# Nanobody mutations against a Croceicoccus antibiotic biosynthesis monooxygenase

Target, antibiotic biosynthesis monooxygenase from Croceicoccus: MQVIVAGWIKMAGDAAPTLQSATGHIDAALAEKGCLAYEWAVYPDKPDTILVFERWDSVDTLIAHLNAEPYFAMGGHLEAAGIAGADVLCHSVTGSQNIYGNDGLIAEEIFGQRTR

Starting nanobody, numbered sequentially rather than by an antibody scheme: EVQLVESGGGLVQPGGSLRLSCTASGMINGFSWMGWYRQAPGNQRELAATIGFFGTTKYADSVKGRFTISRDKNTVYLQMNSLKPEDTAVYYCHLKRTSLDGSSDHYWGQGTQVTVSS

Folding the sequences together gives this model.
Amino acid sequence: MQVIVAGWIKMAGDAAPTLQSATGHIDAALAEKGCLAYEWAVYPDKPDTILVFERWDSVDTLIAHLNAEPYFAMGGHLEAAGIAGADVLCHSVTGSQNIYGNDGLIAEEIFGQRTR
Amino acid sequence: EVQLVESGGGLVQPGGSLRLSCTASGMINGFSWMGWYRQAPGNQRELAATIGFFGTTKYADSVKGRFTISRDKNTVYLQMNSLKPEDTAVYYCHLKRTSLDGSSDHYWGQGTQVTVSS
Repeated sequence: MQVIVAGWIKMAGDAAPTLQSATGHIDAALAEKGCLAYEWAVYPDKPDTILVFERWDSVDTLIAHLNAEPYFAMGGHLEAAGIAGADVLCHSVTGSQNIYGNDGLIAEEIFGQRTR
Repeated sequence: EVQLVESGGGLVQPGGSLRLSCTASGMINGFSWMGWYRQAPGNQRELAATIGFFGTTKYADSVKGRFTISRDKNTVYLQMNSLKPEDTAVYYCHLKRTSLDGSSDHYWGQGTQVTVSS
């Protein structure tokens, strides 16, 4: 069962320099078993706020990440720069479907509920 | 609710060493800083050393190179070397815990006396 990690981390100052120097930590996390996505980006209109989006193929691989060197290296990197807050959740995925079909149109149903 | 249990103070001669420890009972998170503030008689309480959950350390200038802070989960240690009479104070364990909404809570130990005197 896939897990999505999503949310925000607020830095004490501008987050862009911190993320620019974090690319090695991001690459290390992407190389971990079960990492399907690992995206960290600065909001265009909130320069102190980092948007976090991750996808893990199971709870077990997310737990392994939370005990792995890339996680603690990123945490230490952010901690040294100054963390002002965070709102980050993990979400268990009971189902996934494409929003768009091969024709480019919105699917007629989303999890069995009609879109039109 | 968090409680802090301190140990390790005492009387030592100048140039001596002490090791303080402090354990937090209760939940702490990845946005927590643990360390010691100290207060000599007649003075304000001042930071001596603190360490973040991920290992970032901060020291007062007066103790740099002589004190070393370390952390193992909920327990923090302060190795105090080359102690001077000016280090005489009550040392209070401190926990700063930041909640997910960005608010911070502060917790204090009861204090441990460190006395450096010949």

All structures and outcomes here come from prediction, not from measurement.

## The CDR1 and CDR2 loops

The first candidate puts tyrosine in place of Gly52, glutamine in place of Phe53, arginine in place of Phe54 and tyrosine in place of Gly55. Predicted binding deteriorates sharply against the template, the best design so far, and no reliable complex emerges. In the template, this CDR2 stretch hydrogen-bonds through its backbone to the target's helical Glu79, an arrangement that bulkier replacements for the glycines may disturb.

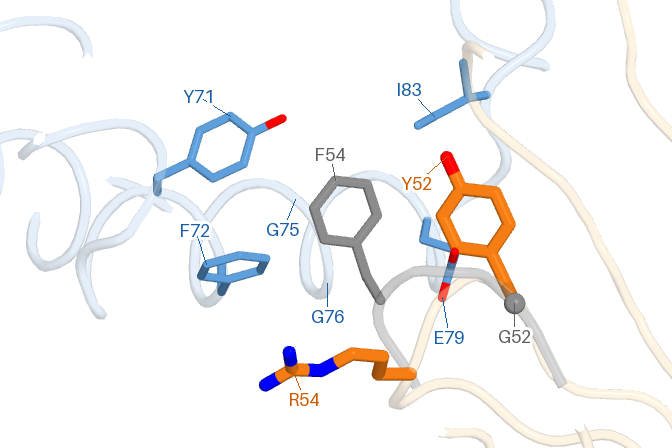
Arg54 and Tyr52, laid onto the template's pose near target Tyr71, Phe72 and Glu79, with old side chains gray, new ones orange and target residues blue. In every panel, a dashed line is a polar contact in that particular model; the description keeps to bonds found in a majority of the models.

With tyrosine in place of Trp33 in CDR1, the computed outcome is flat. Both rings rest against target Glu79, so the smaller one appears sufficient. The template keeps tryptophan.

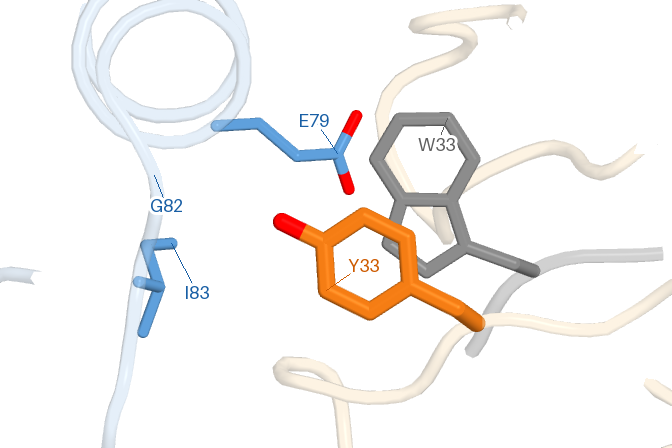
Tyrosine in place of Trp33, near target Glu79 and Ile83.

Should the binder carry leucine in place of Phe54, its affinity is predicted to fall steeply. The phenyl ring lies against target Tyr71, Phe72, Gly75, Gly76 and Glu79, whereas the leucine variant finds no dependable placement. Glycines leave a helix face open, which probably suits a flat ring better than a branched chain.

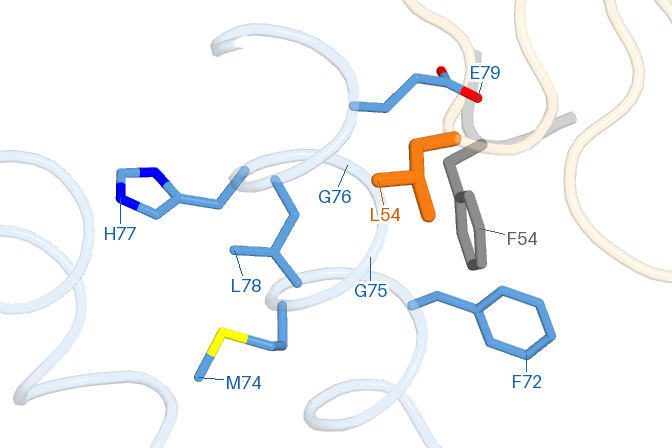
Leu54, laid onto the template's pose near target Phe72, Gly75 and Gly76.

The next candidate has glutamate in place of Gly52, histidine in place of both Phe54 and Thr56, and tyrosine in place of Gly102. These greatly reduce predicted binding and leave the pose uncertain. The binder's Thr56 normally hydrogen-bonds to target Glu79 and touches Ala80. Losing it could matter, as could adding a negative charge near Glu79, but neither effect is isolated.

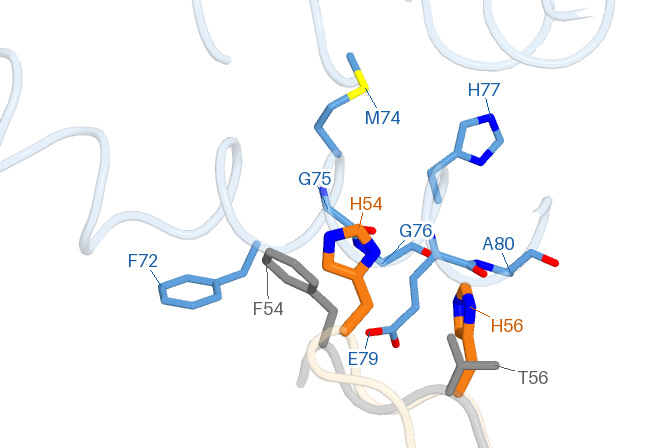
His54 and His56, laid onto the template's pose near target Phe72, Glu79 and Ala80.

## CDR3, CDR1 and the target strands

The binder bearing isoleucine in place of Thr98 and histidine in place of Gly102 is predicted to hold the target better, and becomes the template. In CDR3, Thr98 has no lasting contact and Gly102 only grazes target Ala84. Now Ile98 meets target Gly85, and His102 lies against target Trp8 and Lys10. The pair probably helps by extending the interface over the strands.

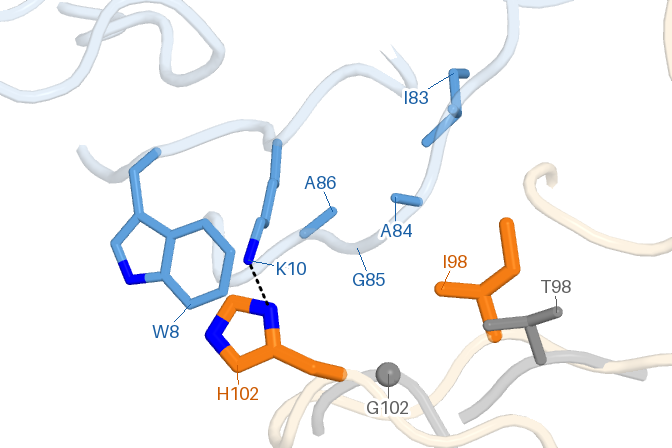
His102 and Ile98, near target Trp8, Lys10 and Gly85.

Carrying tyrosine in place of both Phe31 and Phe53, histidine in place of Phe54 and methionine in place of His102, the binder is expected to be much weaker. Its placement is unresolved, obscuring the individual effects. A more polar ring at 54 may fit the target helix poorly.

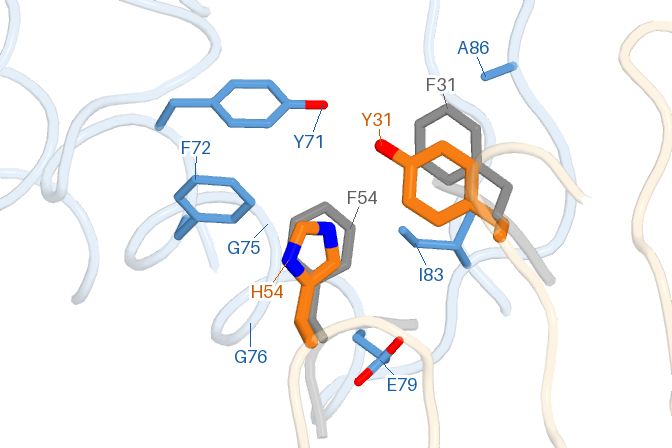
His54 and Tyr31, near target Phe72, Glu79 and Ile83.

Another candidate combines tyrosine in place of Phe31, threonine in place of Ser32, and glycine in place of both Ser99 and His102. Predicted binding improves, and all four mutations enter the template. Phe31 touches target Ile83 and Ala86; Tyr31 keeps Ile83 and adds packing and a hydrogen bond to Glu79. That bond is a plausible, though unisolated, source of the gain. The binder's Thr32 makes no steady contact, Gly99 only brushes the strand, and Gly102 gives up target Trp8 and Lys10.

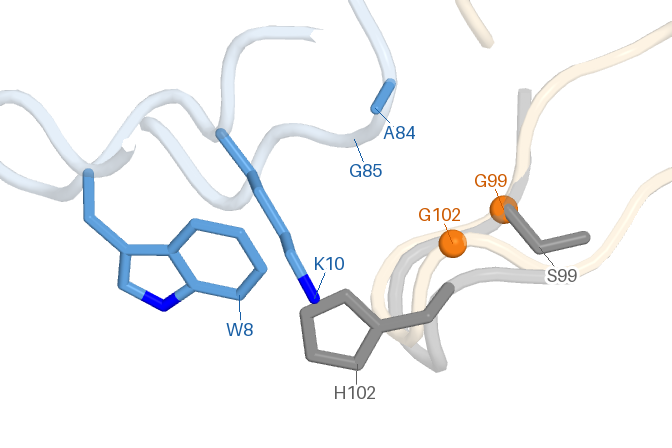
Gly102 and Gly99, near target Trp8, Lys10, Ala84 and Gly85.

For glycine in place of Tyr31, alanine in place of Gly52, tryptophan in place of Gly55 and proline in place of Gly99, the computed outcome is strongly negative, with no trustworthy pose. The candidate removes the ring that bonds to target Glu79 and restricts flexible loop positions, and either could be responsible.

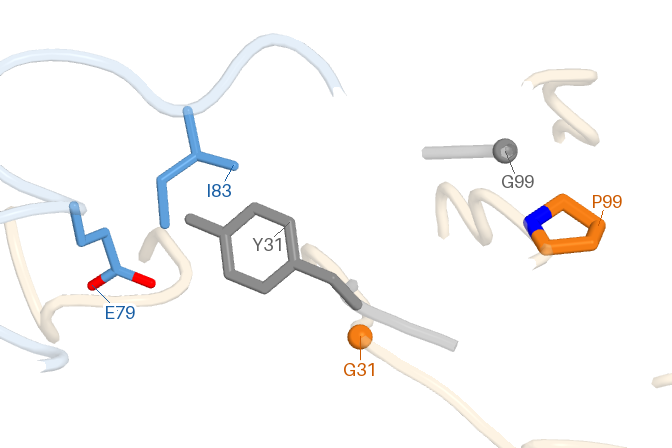
Gly31 and Pro99, laid onto the template's pose, with target Glu79 and Ile83.

## Around the target's Glu79

Should the updated template carry leucine in place of Phe54, its modelled affinity again drops steeply, and its placement becomes unreliable. The mutations adopted in CDR1 and CDR3 apparently cannot compensate for losing the ring on the target helix.

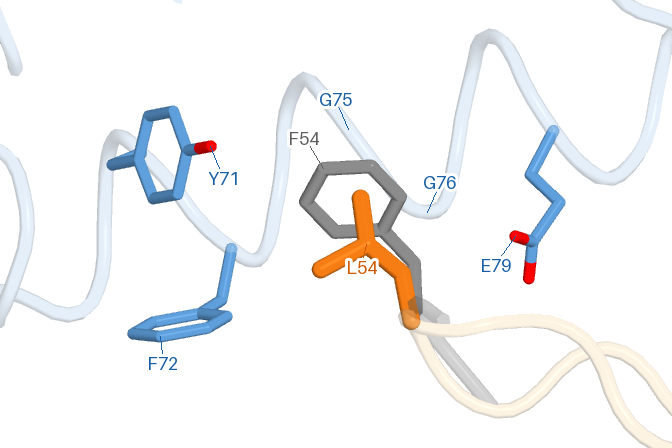
Leu54, laid onto the template's pose near target Tyr71, Phe72 and Gly75.

Arginine in place of Tyr31 greatly reduces predicted binding. A positive charge might seem a natural partner for target Glu79, but Arg31 loses that contact and only skims target Ile83 and Ala86. The site seems to favor a ring.

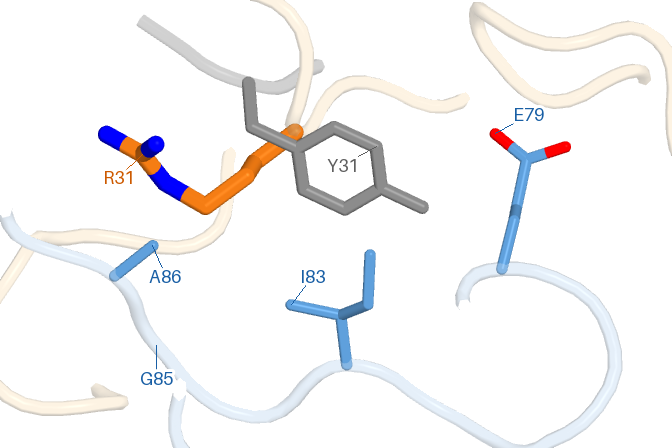
Arginine in place of Tyr31, near target Glu79, Ile83 and Ala86.

The binder bearing arginine in place of Phe54 is predicted to attach far less well than the template, and no settled complex forms. Despite the nearby target Glu79, the surface under Phe54 is largely aromatic rings and glycines, probably a poor setting for a flexible, charged chain.

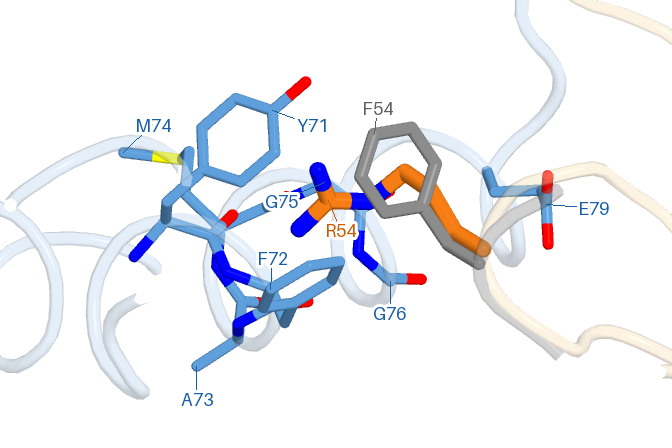
Arg54, laid onto the template's pose near target Tyr71, Phe72 and Glu79.

Carrying lysine in place of Tyr31, the binder is expected to be much weaker, and its pose is doubtful. As with arginine, charge does not appear to replace the tyrosine's hydrogen bond and its fit against target Glu79 and Ile83.

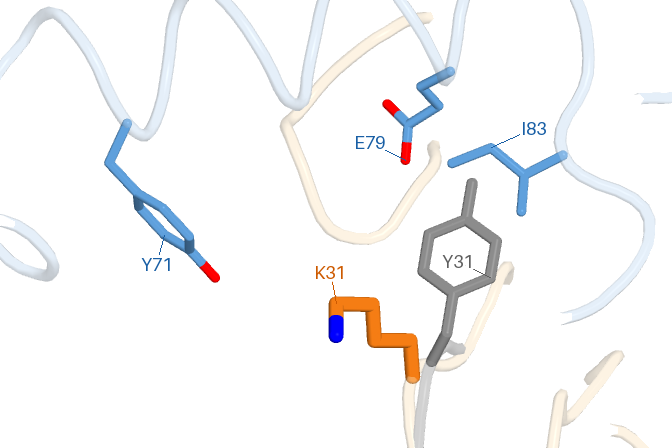
Lysine in place of Tyr31, near target Tyr71, Glu79 and Ile83.

After isoleucine in place of Tyr31 and tyrosine in place of Gly99, predicted binding deteriorates sharply, without a credible pose. Isoleucine has no hydroxyl to offer target Glu79, and a ring at 99 may crowd target Gly85 and Ala86. The two effects cannot be separated.

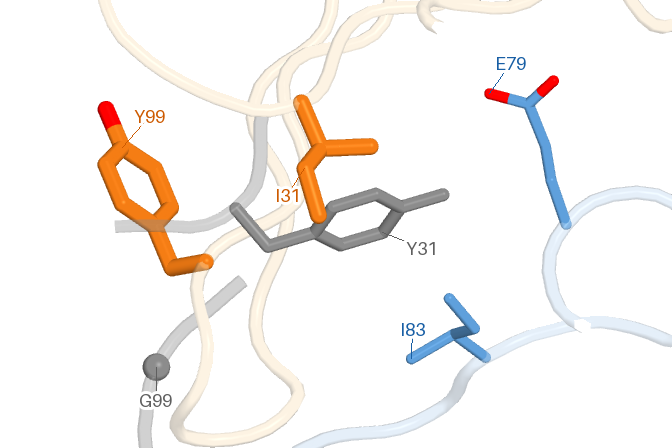
Ile31 and Tyr99, with target Glu79 and Ile83.

With methionine in place of Phe54, the computed outcome is strongly negative and the placement uncertain. Methionine is hydrophobic and adaptable, so, like leucine, it suggests that the target helix needs ring shape as well as nonpolar surface.

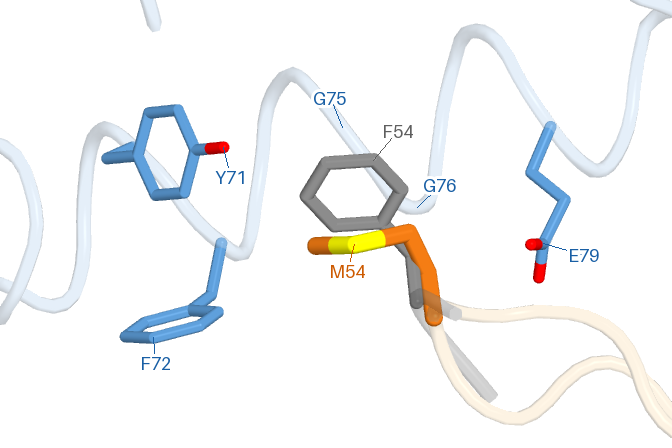
Methionine in place of Phe54, near target Tyr71, Phe72 and Gly76.

Should the binder carry histidine in place of Trp33, its affinity is predicted to fall markedly. His33 fails to maintain the contact with target Glu79 that tryptophan and tyrosine both make, perhaps because its ring is too small.

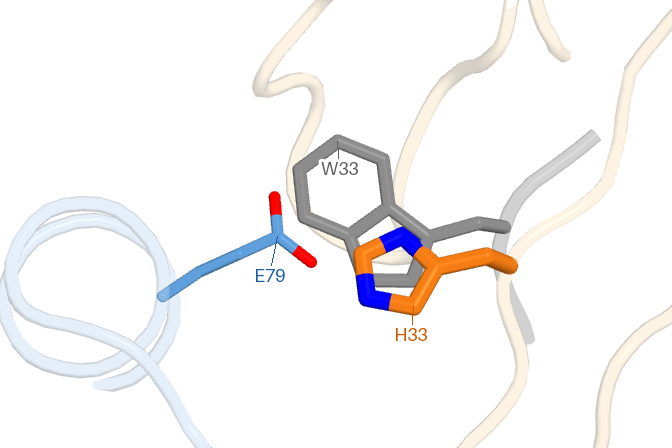
Histidine in place of Trp33, with target Glu79.

## CDR3 and the neighboring loops

Histidine in place of Gly102 improves predicted binding, and this candidate becomes the template. Glycine only brushes target Ala84 and Gly85. Histidine lies against target Lys10 and Ala84, hydrogen-bonds to Asp48 and the Met11 backbone, and pairs backbone to backbone with Ala84. Its ring can both donate and accept hydrogen bonds, which likely suits this polar site.

The rest of the loop also engages: the binder's Ile98 meets target Gly85, Gly99 forms a backbone hydrogen bond with target Ala86, and Asp101 reaches target Lys10. The earlier gain that accompanied the removal of His102 therefore probably came from the other mutations.

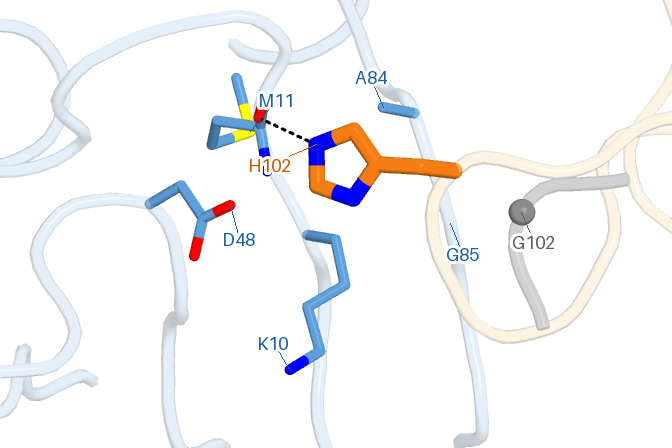
Histidine in place of Gly102, near target Lys10, Met11, Asp48 and Ala84.

The binder bearing proline in place of Leu100 is predicted to bind about as well as the template, which keeps leucine. Both residues rest on target Asp87, suggesting that this position tolerates a shorter, more rigid residue.

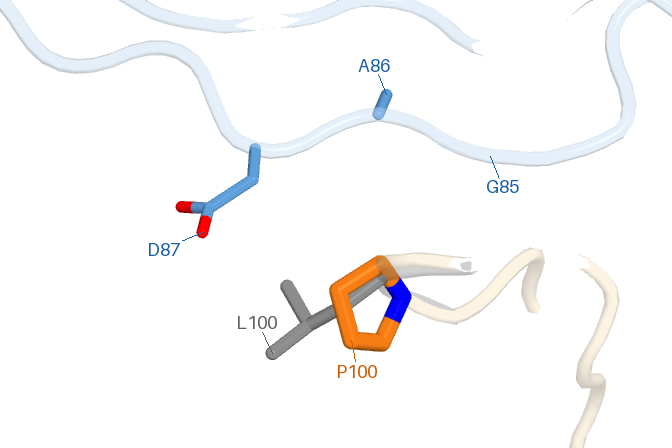
Proline in place of Leu100, near target Ala86 and Asp87.

Carrying asparagine in place of Gly52, valine in place of Phe53, glutamate in place of Leu100 and arginine in place of Asp101, the binder is expected to be much weaker, with no reliable pose. The template's Asp101 forms a salt bridge with target Lys10. Arg101 and Glu100 would bring like charges toward target Lys10 and Asp87, respectively, though the CDR2 mutations may also contribute.

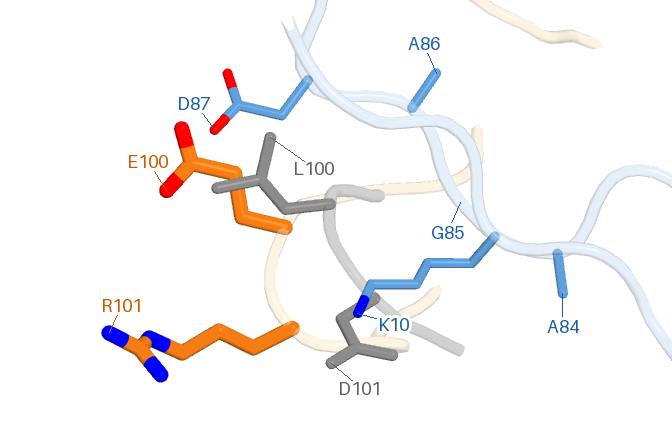
Arg101 and Glu100, laid onto the template's pose near target Lys10 and Asp87.

With leucine in place of Phe53, tyrosine in place of Phe54, alanine in place of Gly99 and asparagine in place of Leu100, predicted binding deteriorates sharply. The binder's Leu53 keeps the backbone bond to target Glu79, and Tyr54 gains a hydrogen bond to target Tyr71 but loses Phe72. In CDR3, Asn100 still touches target Asp87 and His102 gains target Trp8. However, Ala99 loses the bond to target Ala86, Ile98 leaves target Gly85, and Asp101 loses its salt bridge. The loosened loop may explain much of the decline.

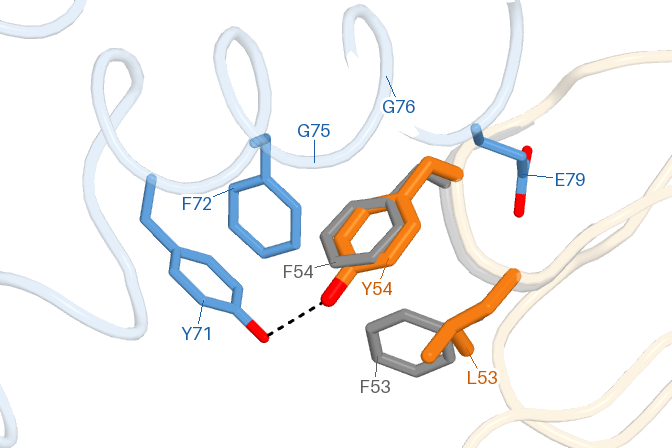
Tyr54 and Leu53, near target Tyr71, Phe72 and Glu79.

## The interface as a whole

The best design carries Tyr31, Thr32, Ile98, Gly99 and His102. It is predicted to bind far better than the starting nanobody, with a confidently modelled interface.

Its sequence: EVQLVESGGGLVQPGGSLRLSCTASGMINGYTWMGWYRQAPGNQRELAATIGFFGTTKYADSVKGRFTISRDKNTVYLQMNSLKPEDTAVYYCHLKRIGLDHSSDHYWGQGTQVTVSS

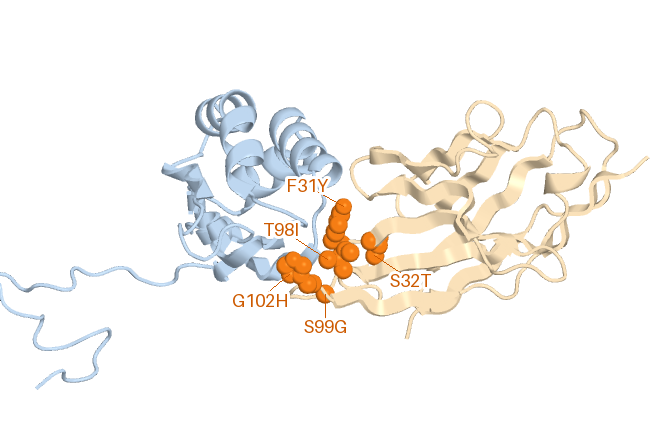
The whole final complex, with the target pale blue, the binder pale orange and side chains that differ from the start as orange spheres.

On the target helix, the predictions favor phenylalanine at binder position 54 and a ring of neighbors around target Glu79: tyrosine at 31, tryptophan or tyrosine at 33, threonine at 56 and the CDR2 backbone. Along the target strands, they favor histidine at 102, whose benefit is shown in isolation. The contacts also support isoleucine at 98, glycine at 99 for backbone pairing, and aspartate at 101 opposite target Lys10. Position 100 accepts leucine or proline.

The predictions disfavor leucine, methionine or arginine at 54, positive charge at 31 and histidine at 33. Replacing the binder's Gly52, Gly55 or Gly99, or reversing the charge at 101, also looks risky, although these mutations appear only in combinations.